# Mutating a nanobody against a GYD domain

The target is a GYD domain from Halobacteria: MPTYITHVDVDGDEYQNPQELASIWGSIREDVRQLGGEILDTHVVLGPYDFDVRFEVSDDWEAFQVTQVIERHGLDTETMQALPIERLGEVVEDV

The starting nanobody, numbered sequentially like the target, is: DVQLVESGGGLVQPGGSLRLSCAASGFSLSLNAMGWFRQAPGKEREFIGAIKGITGYTYYADSEQGRFTISRDNSKNTLYLQMNSLRPEDTAVYYCAKQGRLRGGEITVEDVKYWGQGTLVTVSS

This is the structural model for those sequences.
């Protein structure tokens, strides 16, 4: 099942405190499961984004739906498909 | 009602230092990314740097050379820009800004949801 990474940023207008932000991830995780996917990891990150979310779904259409699940909580997303680092060893030399 | 009010601008000699303040109301700095921009005469607004709300992580435009430092005091809901080693080309109106939309993890002019009125900094002998 394809893996995706999404960088998440908070539109803080919708939240009053960090605990409120922490509480939404249970709802998001359940909604992703209803789409047939799974959230693998979620981290608060020290960088230009607020969170980093790694998830699995069947294809790009379902990945888009996951981004909408997240964004309806007042969050902005930038999403990319991730490949296992072992795929670097599969890079062909003649291309 | 969201308001951003910059202060601390003025005339300073080359090599001098200045600290700008941005008092925010209507939202919490502890959850919101904030940024500093400037606009020199006849030029477009340019990004200086930003601070993330949740973590307090700061980052700066690639063109910045470590002379400026962003900080905040969440208890006063106030954002700061410490400017050191000022040069005549730093002469500009300085704006604080509240982020509205993510674009590559940076605050761009297009991403700004609210602007302050600006405070003029003049670097001249």
């Amino acid at each position: 099942m394809p893996t995706y990474i999404t960088h998440v940023d908070v539109d803080g207008d919708e939240y009053q405190n960090p605990q409120e932000l922490a509480s939404i991830w249970g709802s998001i995780r359940e909604d992703v499961r209803q789409l047939g996917g799974e959230i693998l990891d979620t981290h608060v990150v020290l960088g230009p984004y607020d969170f980093d979310v790694r998830f699995e779904v069947s294809d790009d259409w379902e990945a888009f739906q996951v981004t909408q699940v997240i964004e309806r909580h007042g969050l902005d997303t930038e999403t990319m498909q991730a490949l296992p680092i072992e795929r670097l060893g599969e890079v062909v030399e003649d291309v | 009602d969201v308001q951003l009010v910059e202060s601390g601008g003025g005339l300073v000699q080359p090599g001098g230092s200045l600290r700008l303040s941005c008092a925010a109301s209507g939202f919490s700095l502890s959850l919101n990314a904030m940024g500093w921009f400037r606009q020199a005469p006849g030029k477009e607004r340019e990004f200086i740097g930003a601070i993330k709300g949740i973590t307090g992580y700061t980052y700066y435009a690639d063109s910045e050379q470590g002379r400026f430092t962003i900080s905040r005091d969440n208890s006063k809901n106030t954002l700061y820009l410490q400017m050191n080693s000022l040069r005549p080309e730093d002469t500009a109106v300085y704006y604080c800004a509240k982020q509205g939309r993510l674009r590559g993890g940076e605050i761009t002019v297009e991403d700004v949801k609210y602007w302050g009125q600006g405070t003029l900094v003049t670097v001249s002998s």

All structures and binding effects here come from computation, not measurement.

## Step 1

Q: In the binder, CDR2's Ile54 rests against target Leu21, Asp50 and Phe51, and CDR3's Leu102 against target Asp9 and Tyr49. Will Ile54 to Leu with Leu102 to Thr let it engage the target more strongly?

A: Yes, it is predicted to, and this becomes the working design. Leu54 keeps Leu21 and Phe51, while Thr102 hydrogen-bonds to Asp9 and, through its backbone, to target Asp76. Binder Arg101 gains a salt bridge to Asp76, and binder Gln99 loses its bond to Asp9. A hydroxyl plausibly suits this acidic patch, though either mutation could be responsible.

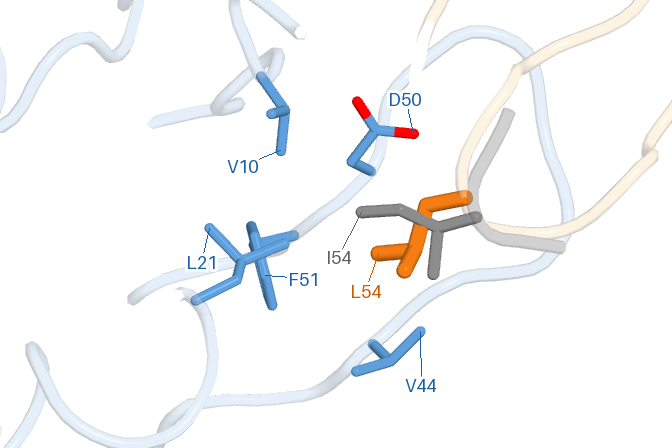
Ile54 to Leu near target Leu21, Asp50 and Phe51, with the old side chain gray, the new one orange and target residues blue. Dashes in these pictures mark polar contacts in a single prediction; the description keeps to bonds found in a majority of the models.

## Step 2

Q: Binder Leu54 touches target Leu21 and Phe51. Does Leu54 to Trp bring about stronger binding than the working design's?

A: No, predicted binding weakens, so Leu54 stays. Tryptophan keeps those contacts and adds target Val44 and Asp50, but its rigid ring may be too bulky to sit comfortably.

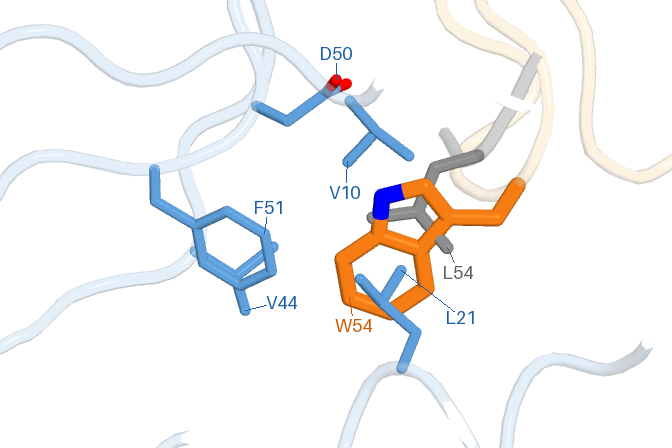
Leu54 to Trp beside target Leu21, Val44, Asp50 and Phe51.

## Step 3

Q: Binder Arg101, in CDR3, lies against target Asp76 in a salt bridge. In which direction does Arg101 to Phe push binding?

A: Upward, in the prediction, and the mutation is kept. Phe101 spreads across target Asp9, Val10, Asp11, Gly74, Leu75 and Asp76. New hydrogen bonds join binder Asn32 to target Asp13's backbone, binder Thr102 to target Pro48's backbone, and Thr102's own backbone to Asp9. Covering this surface with a flat ring is apparently worth more than the charge pair.

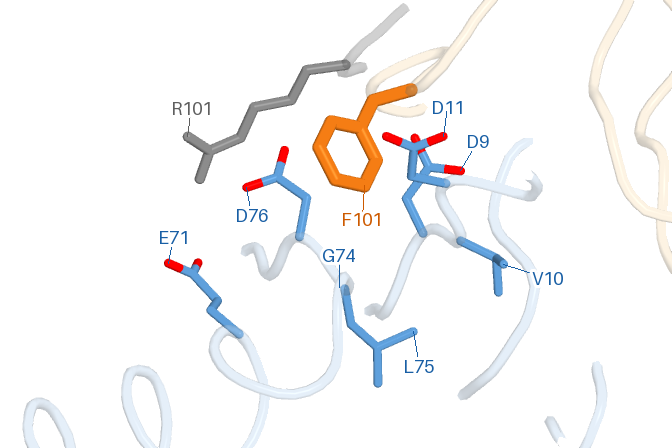
Arg101 to Phe among target Asp9, Val10, Asp11, Leu75 and Asp76.

## Step 4

Q: Binder Thr102 hydrogen-bonds to target Asp9 and the backbone of Pro48, a residue that binder Gly105 only grazes. Would ordering Thr102 to Ile with Gly105 to Ala give me a better binder?

A: No, expect a worse one; neither is kept. Ala105 still only grazes Pro48, and Ile102 retains just its backbone bond to Asp9. Binder Gly104 gains a backbone bond to target Tyr49, but binder Asn32 and Arg103 lose bonds to target Asp13 and Asp9, respectively. The missing hydroxyl is a likely cause, though the alanine may contribute.

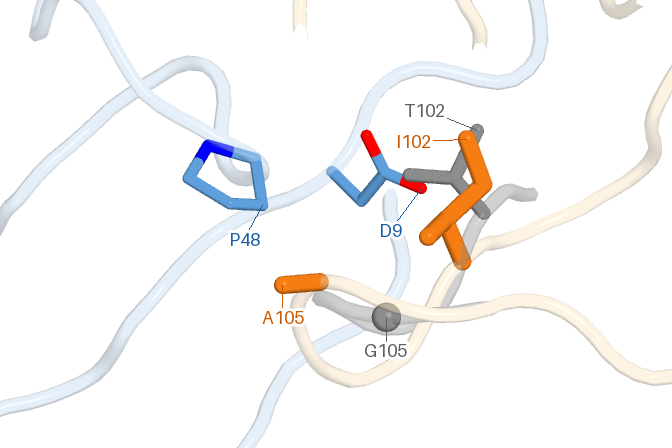
Thr102 to Ile and Gly105 to Ala near target Asp9 and Pro48.

## Step 5

Q: Binder Gly104, in CDR3, brushes target Asp9, Pro48 and Tyr49. Frankly, is Gly104 to Leu bad news for binding?

A: Yes, modelled binding suffers badly, so glycine stays. Leu104 meets target His7, Asp9 and Glu78, and binder Leu54 reaches target Asp50. However, binder Phe101 loses target Val10 and Leu75, and binder Asn32 its bond to Asp13. Making room for a side chain probably shifts the loop.

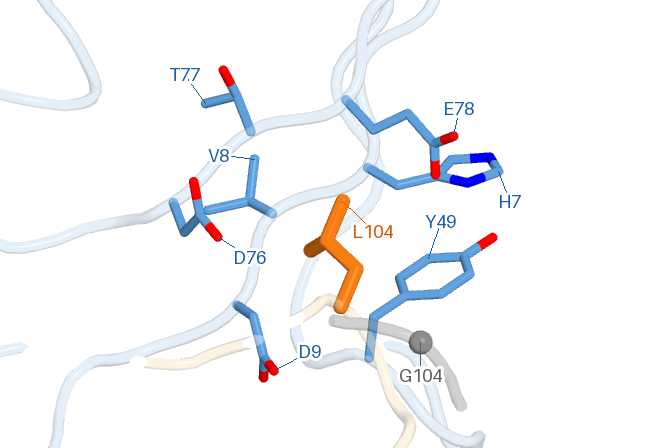
Gly104 to Leu near target His7, Asp9, Tyr49 and Glu78.

## Step 6

Q: Binder Lys52, in CDR2, forms salt bridges with target Asp9 and Asp50, bonds to Pro48's backbone and leans on Pro48 and Tyr49. Binder Gly100 skims target Val10 and Asp11. Will Lys52 to Asn with Gly100 to Lys strengthen engagement?

A: No, predicted engagement is far weaker, and both are dropped. The variant cannot be placed reliably, so its contacts are unknown. Short, neutral asparagine cannot replace the salt bridges, and a lysine at 100 may add crowding.

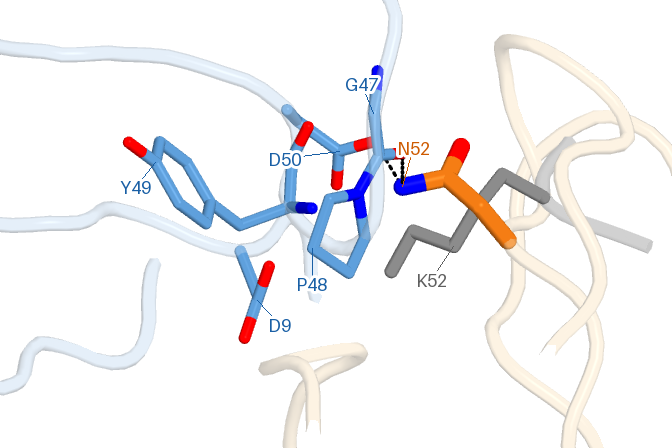
Lys52 to Asn beside target Asp9, Pro48, Tyr49 and Asp50.

## Step 7

Q: Binder Gly104 makes only glancing contact with target Asp9, Pro48 and Tyr49. Does Gly104 to Ala bring about stronger binding?

A: No, computed binding weakens greatly, and the working design stands. Ala104 presses on Tyr49, while binder Phe101 loses target Asp9 and Val10, and binder Asn32 its bond to Asp13. Since even a methyl group is costly, the loop probably needs glycine's small size or backbone freedom.

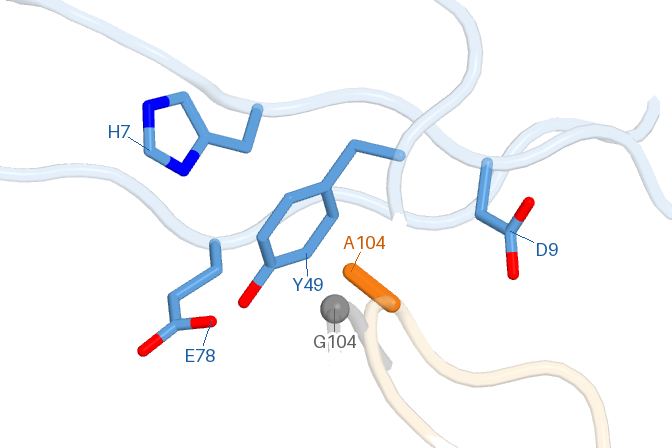
Gly104 to Ala near target His7, Asp9, Tyr49 and Glu78, with the old binder overlaid on the new pose.

## Step 8

Q: Binder Ala33, in CDR1, and Ile107, in CDR3, make no lasting contact with the target. Which way does Ala33 to Asn with Ile107 to Val push binding?

A: Upward, as modelled, and both join the working design. Asn33 hydrogen-bonds to target Val10's backbone, binder Leu54 picks up target Asp50, and Val107 stays uninvolved. An amide reaching a backbone group that alanine cannot is the likelier explanation, but the mutations are not tested separately.

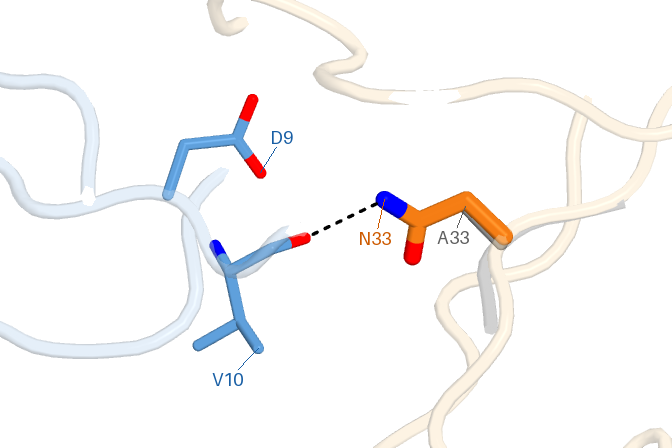
Ala33 to Asn next to target Asp9 and Val10.

## Step 9

Q: Binder Lys52 pairs with target Asp9 and Asp50, and binder Thr102 bonds to Asp9 and Pro48. Would ordering Lys52 to Met with Thr102 to Asn get me a better binder?

A: No, a far worse one is predicted, with no dependable bound structure, and it is set aside. Methionine approaches lysine's length but lacks its charge, which may leave the aspartates uncompensated. Losing threonine could also hurt.

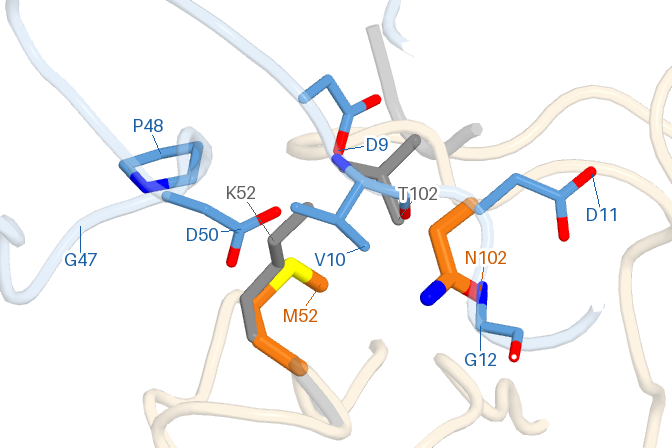
Lys52 to Met and Thr102 to Asn, overlaid on the earlier pose, near target Asp9, Pro48 and Asp50.

## Step 10

Q: Binder Lys52 bridges target Asp9 and Asp50, while binder Phe101 covers target Asp9 through Asp11, Leu75 and Asp76. Is Lys52 to Ile with Phe101 to Val bad news?

A: Yes, predicted binding suffers heavily, and neither is kept. No trustworthy complex emerges. These branched aliphatic side chains offer neither a positive charge nor a broad ring, and either loss could matter.

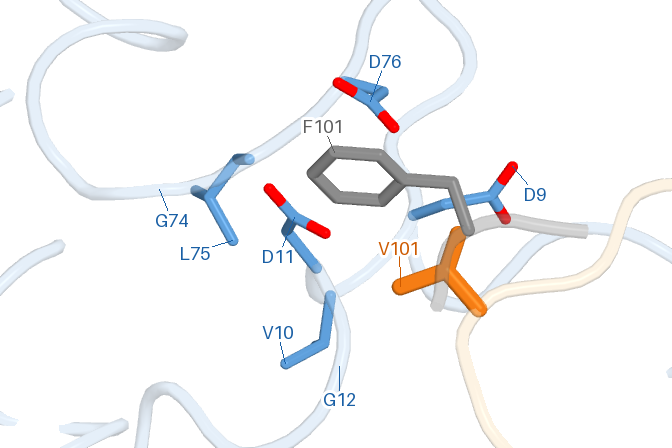
Phe101 to Val among target Asp9, Val10, Asp11, Leu75 and Asp76.

## Step 11

Q: Binder Val109, in CDR3, has no consistent partner on the target. Will Val109 to Thr let the binder engage more strongly?

A: No, about as strongly, by prediction, so valine remains. Thr109 finds no partner either, and a similarly shaped residue outside the interface presumably changes little.

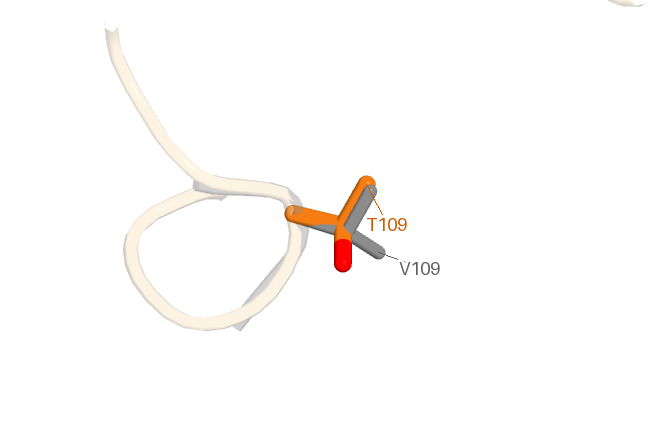
Val109 to Thr, with no target residue near enough to draw.

## Step 12

Q: Binder Lys52 contacts target Asp9, Pro48, Tyr49 and Asp50, and binder Phe101 lies over the target's Val10 and Leu75 patch. Does Lys52 to Arg with Phe101 to Lys produce stronger binding?

A: No, modelled binding weakens sharply, and both are discarded. Arg52 keeps the salt bridges and Pro48 contacts but loses Tyr49, while Lys101 touches only target Asp76. Binder Leu31 gains target Gln16, yet binder Asn33 and Thr102 lose hydrogen bonds. Positive charge alone seems insufficient; the missing ring, arginine's bulk or both may unsettle the fit.

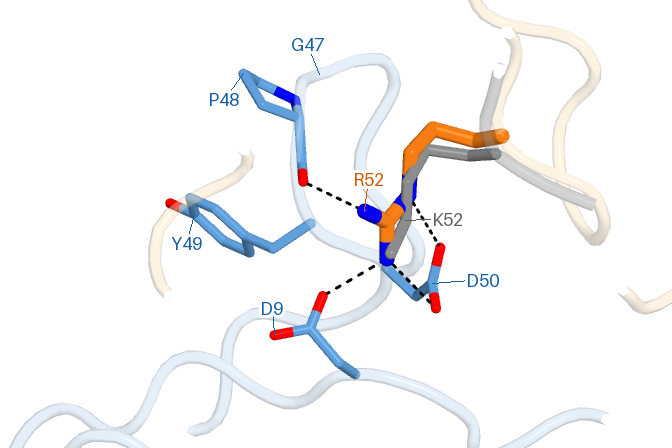
Lys52 to Arg beside target Asp9, Pro48, Tyr49 and Asp50.

## Step 13

Q: Binder Arg103 forms a salt bridge with target Asp76 and bonds through its backbone to Asp9 and Tyr49, while binder Lys52 pairs with Asp9 and Asp50. Where does Lys52 to Gln with Arg103 to Thr push binding?

A: Far downward, in the computation, so the working design is unchanged. The binder's placement is too uncertain to read contacts from. Both mutations remove positive charges that face aspartates, which probably weakens the attraction.

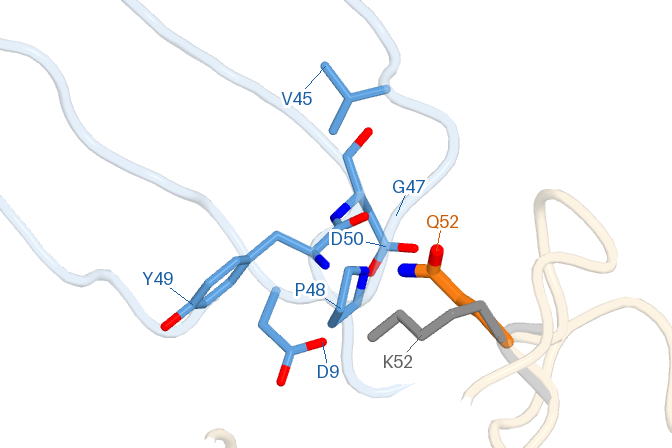
Lys52 to Gln, superimposed on the earlier pose, near target Asp9, Pro48 and Asp50.

## Step 14

Q: Binder Thr55, in CDR2, touches target Leu46, and binder Phe101 spans target Asp9 through Asp11, Leu75 and Asp76. Would Thr55 to Trp with Phe101 to His be a better binder to order?

A: No, it is expected to be much worse, and is not adopted. Trp55 adds target Val44, but His101 contacts only Asp76, with a hydrogen bond. Binder Asn33 loses its bond to Val10, and binder Arg103 its backbone bonds. The smaller, polar ring probably covers the patch poorly, though tryptophan may share the blame.

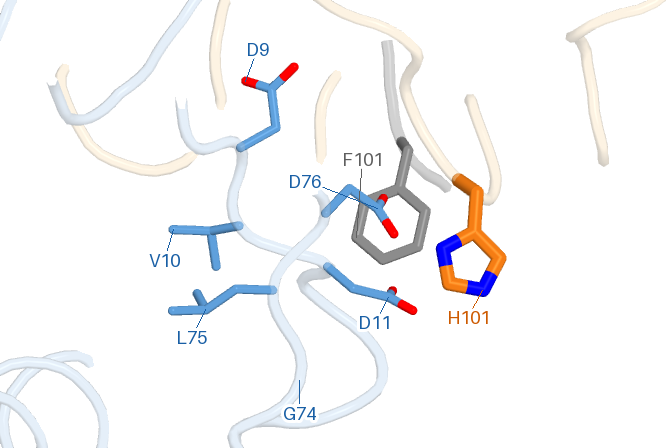
Phe101 to His near target Asp9, Val10, Leu75 and Asp76.

## Step 15

Q: Binder Tyr57, in CDR2, lies along target Leu46, Gly47 and Pro48, and binder Arg103 holds target Asp9, Tyr49 and Asp76. Honestly, is Tyr57 to Arg with Arg103 to Tyr bad news?

A: Yes, predicted binding falls steeply, and neither is carried forward. Arg57 touches only Leu46, and Tyr103 keeps only the backbone bond to Asp9. The cost may come from losing a flat ring against the target loop, the Asp76 salt bridge, or both.

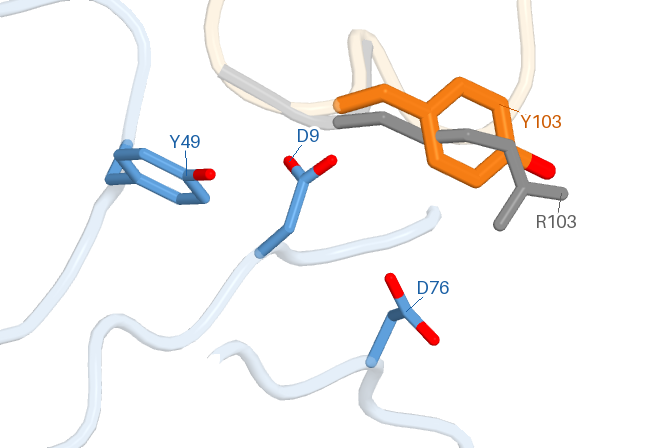
Arg103 to Tyr beside target Asp9, Tyr49 and Asp76.

## Step 16

Q: Binder Tyr57 rests on target Leu46 through Pro48, and binder Gly104 lightly meets Asp9, Pro48 and Tyr49. Will Tyr57 to Glu with Gly104 to Arg make the binder engage more strongly?

A: No, far less strongly as modelled, with no credible bound arrangement, so both are rejected. Glutamate replaces a ring with negative charge near an acidic surface, and arginine probably disturbs position 104 as leucine and alanine seem to.

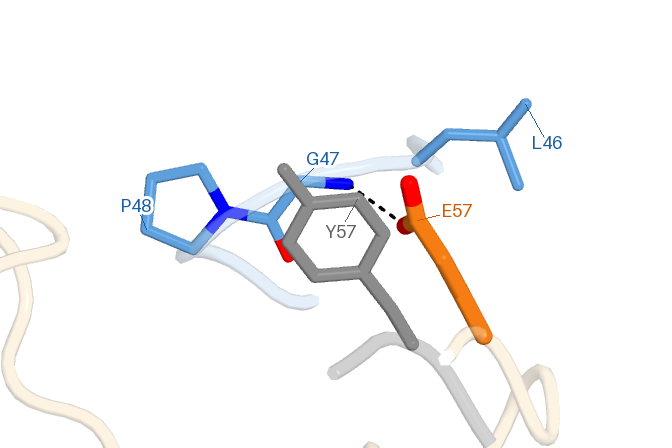
Tyr57 to Glu alongside target Leu46, Gly47 and Pro48.

## Step 17

Q: Binder Thr102 bonds to target Asp9 and Pro48, and binder Arg103 to Asp9, Tyr49 and Asp76. Does Thr102 to Asn with Arg103 to Lys bring about stronger binding?

A: No, predicted binding weakens, and the working design stays. Asn102 keeps the bonds involving backbone but loses the side-chain bond to Asp9. Lys103 merely brushes Asp9, and binder Asn33 loses target Val10. Geometry seems to matter even when polarity and charge are preserved.

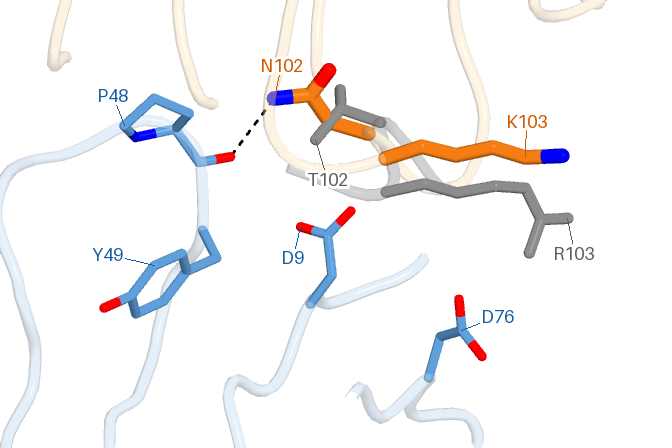
Thr102 to Asn and Arg103 to Lys near target Asp9, Pro48, Tyr49 and Asp76.

## What this target wants

The best design combines Ala33 to Asn, Ile54 to Leu, Arg101 to Phe, Leu102 to Thr and Ile107 to Val. It is predicted to bind far better than the start, with a confidently modelled interface.

Its sequence is: DVQLVESGGGLVQPGGSLRLSCAASGFSLSLNNMGWFRQAPGKEREFIGAIKGLTGYTYYADSEQGRFTISRDNSKNTLYLQMNSLRPEDTAVYYCAKQGFTRGGEVTVEDVKYWGQGTLVTVSS

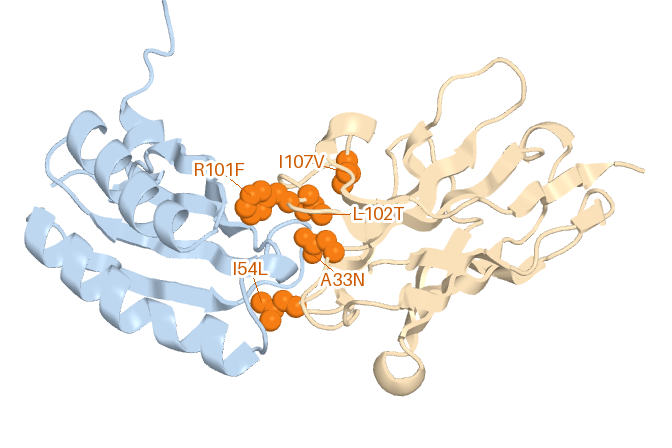
The final complex, with the target pale blue, the binder pale orange and the mutated side chains as orange spheres.

The predictions favor precisely placed partners for the target's aspartates: binder Lys52 for Asp9 and Asp50, Thr102's hydroxyl for Asp9, and Arg103 for Asp76. Every replacement of these three fares worse, though always alongside another mutation. Binder Lys98 and Lys113, both untested, add salt bridges around target Asp11 and Asp13, while the amides of binder Asn32 and Asn33 suit the nearby target backbone.

They also favor well-fitted nonpolar surfaces. Single mutations support binder Phe101 over target Val10 and Leu75, and leucine rather than tryptophan at 54, against target Leu21 and Phe51. Paired mutations suggest keeping binder Tyr57's ring along target Leu46 through Pro48.

For predicted affinity, avoid any side chain at binder position 104, neutral residues at 52, and small or polar residues at 101. Extra contact from a bulkier residue does not by itself mean a better fit.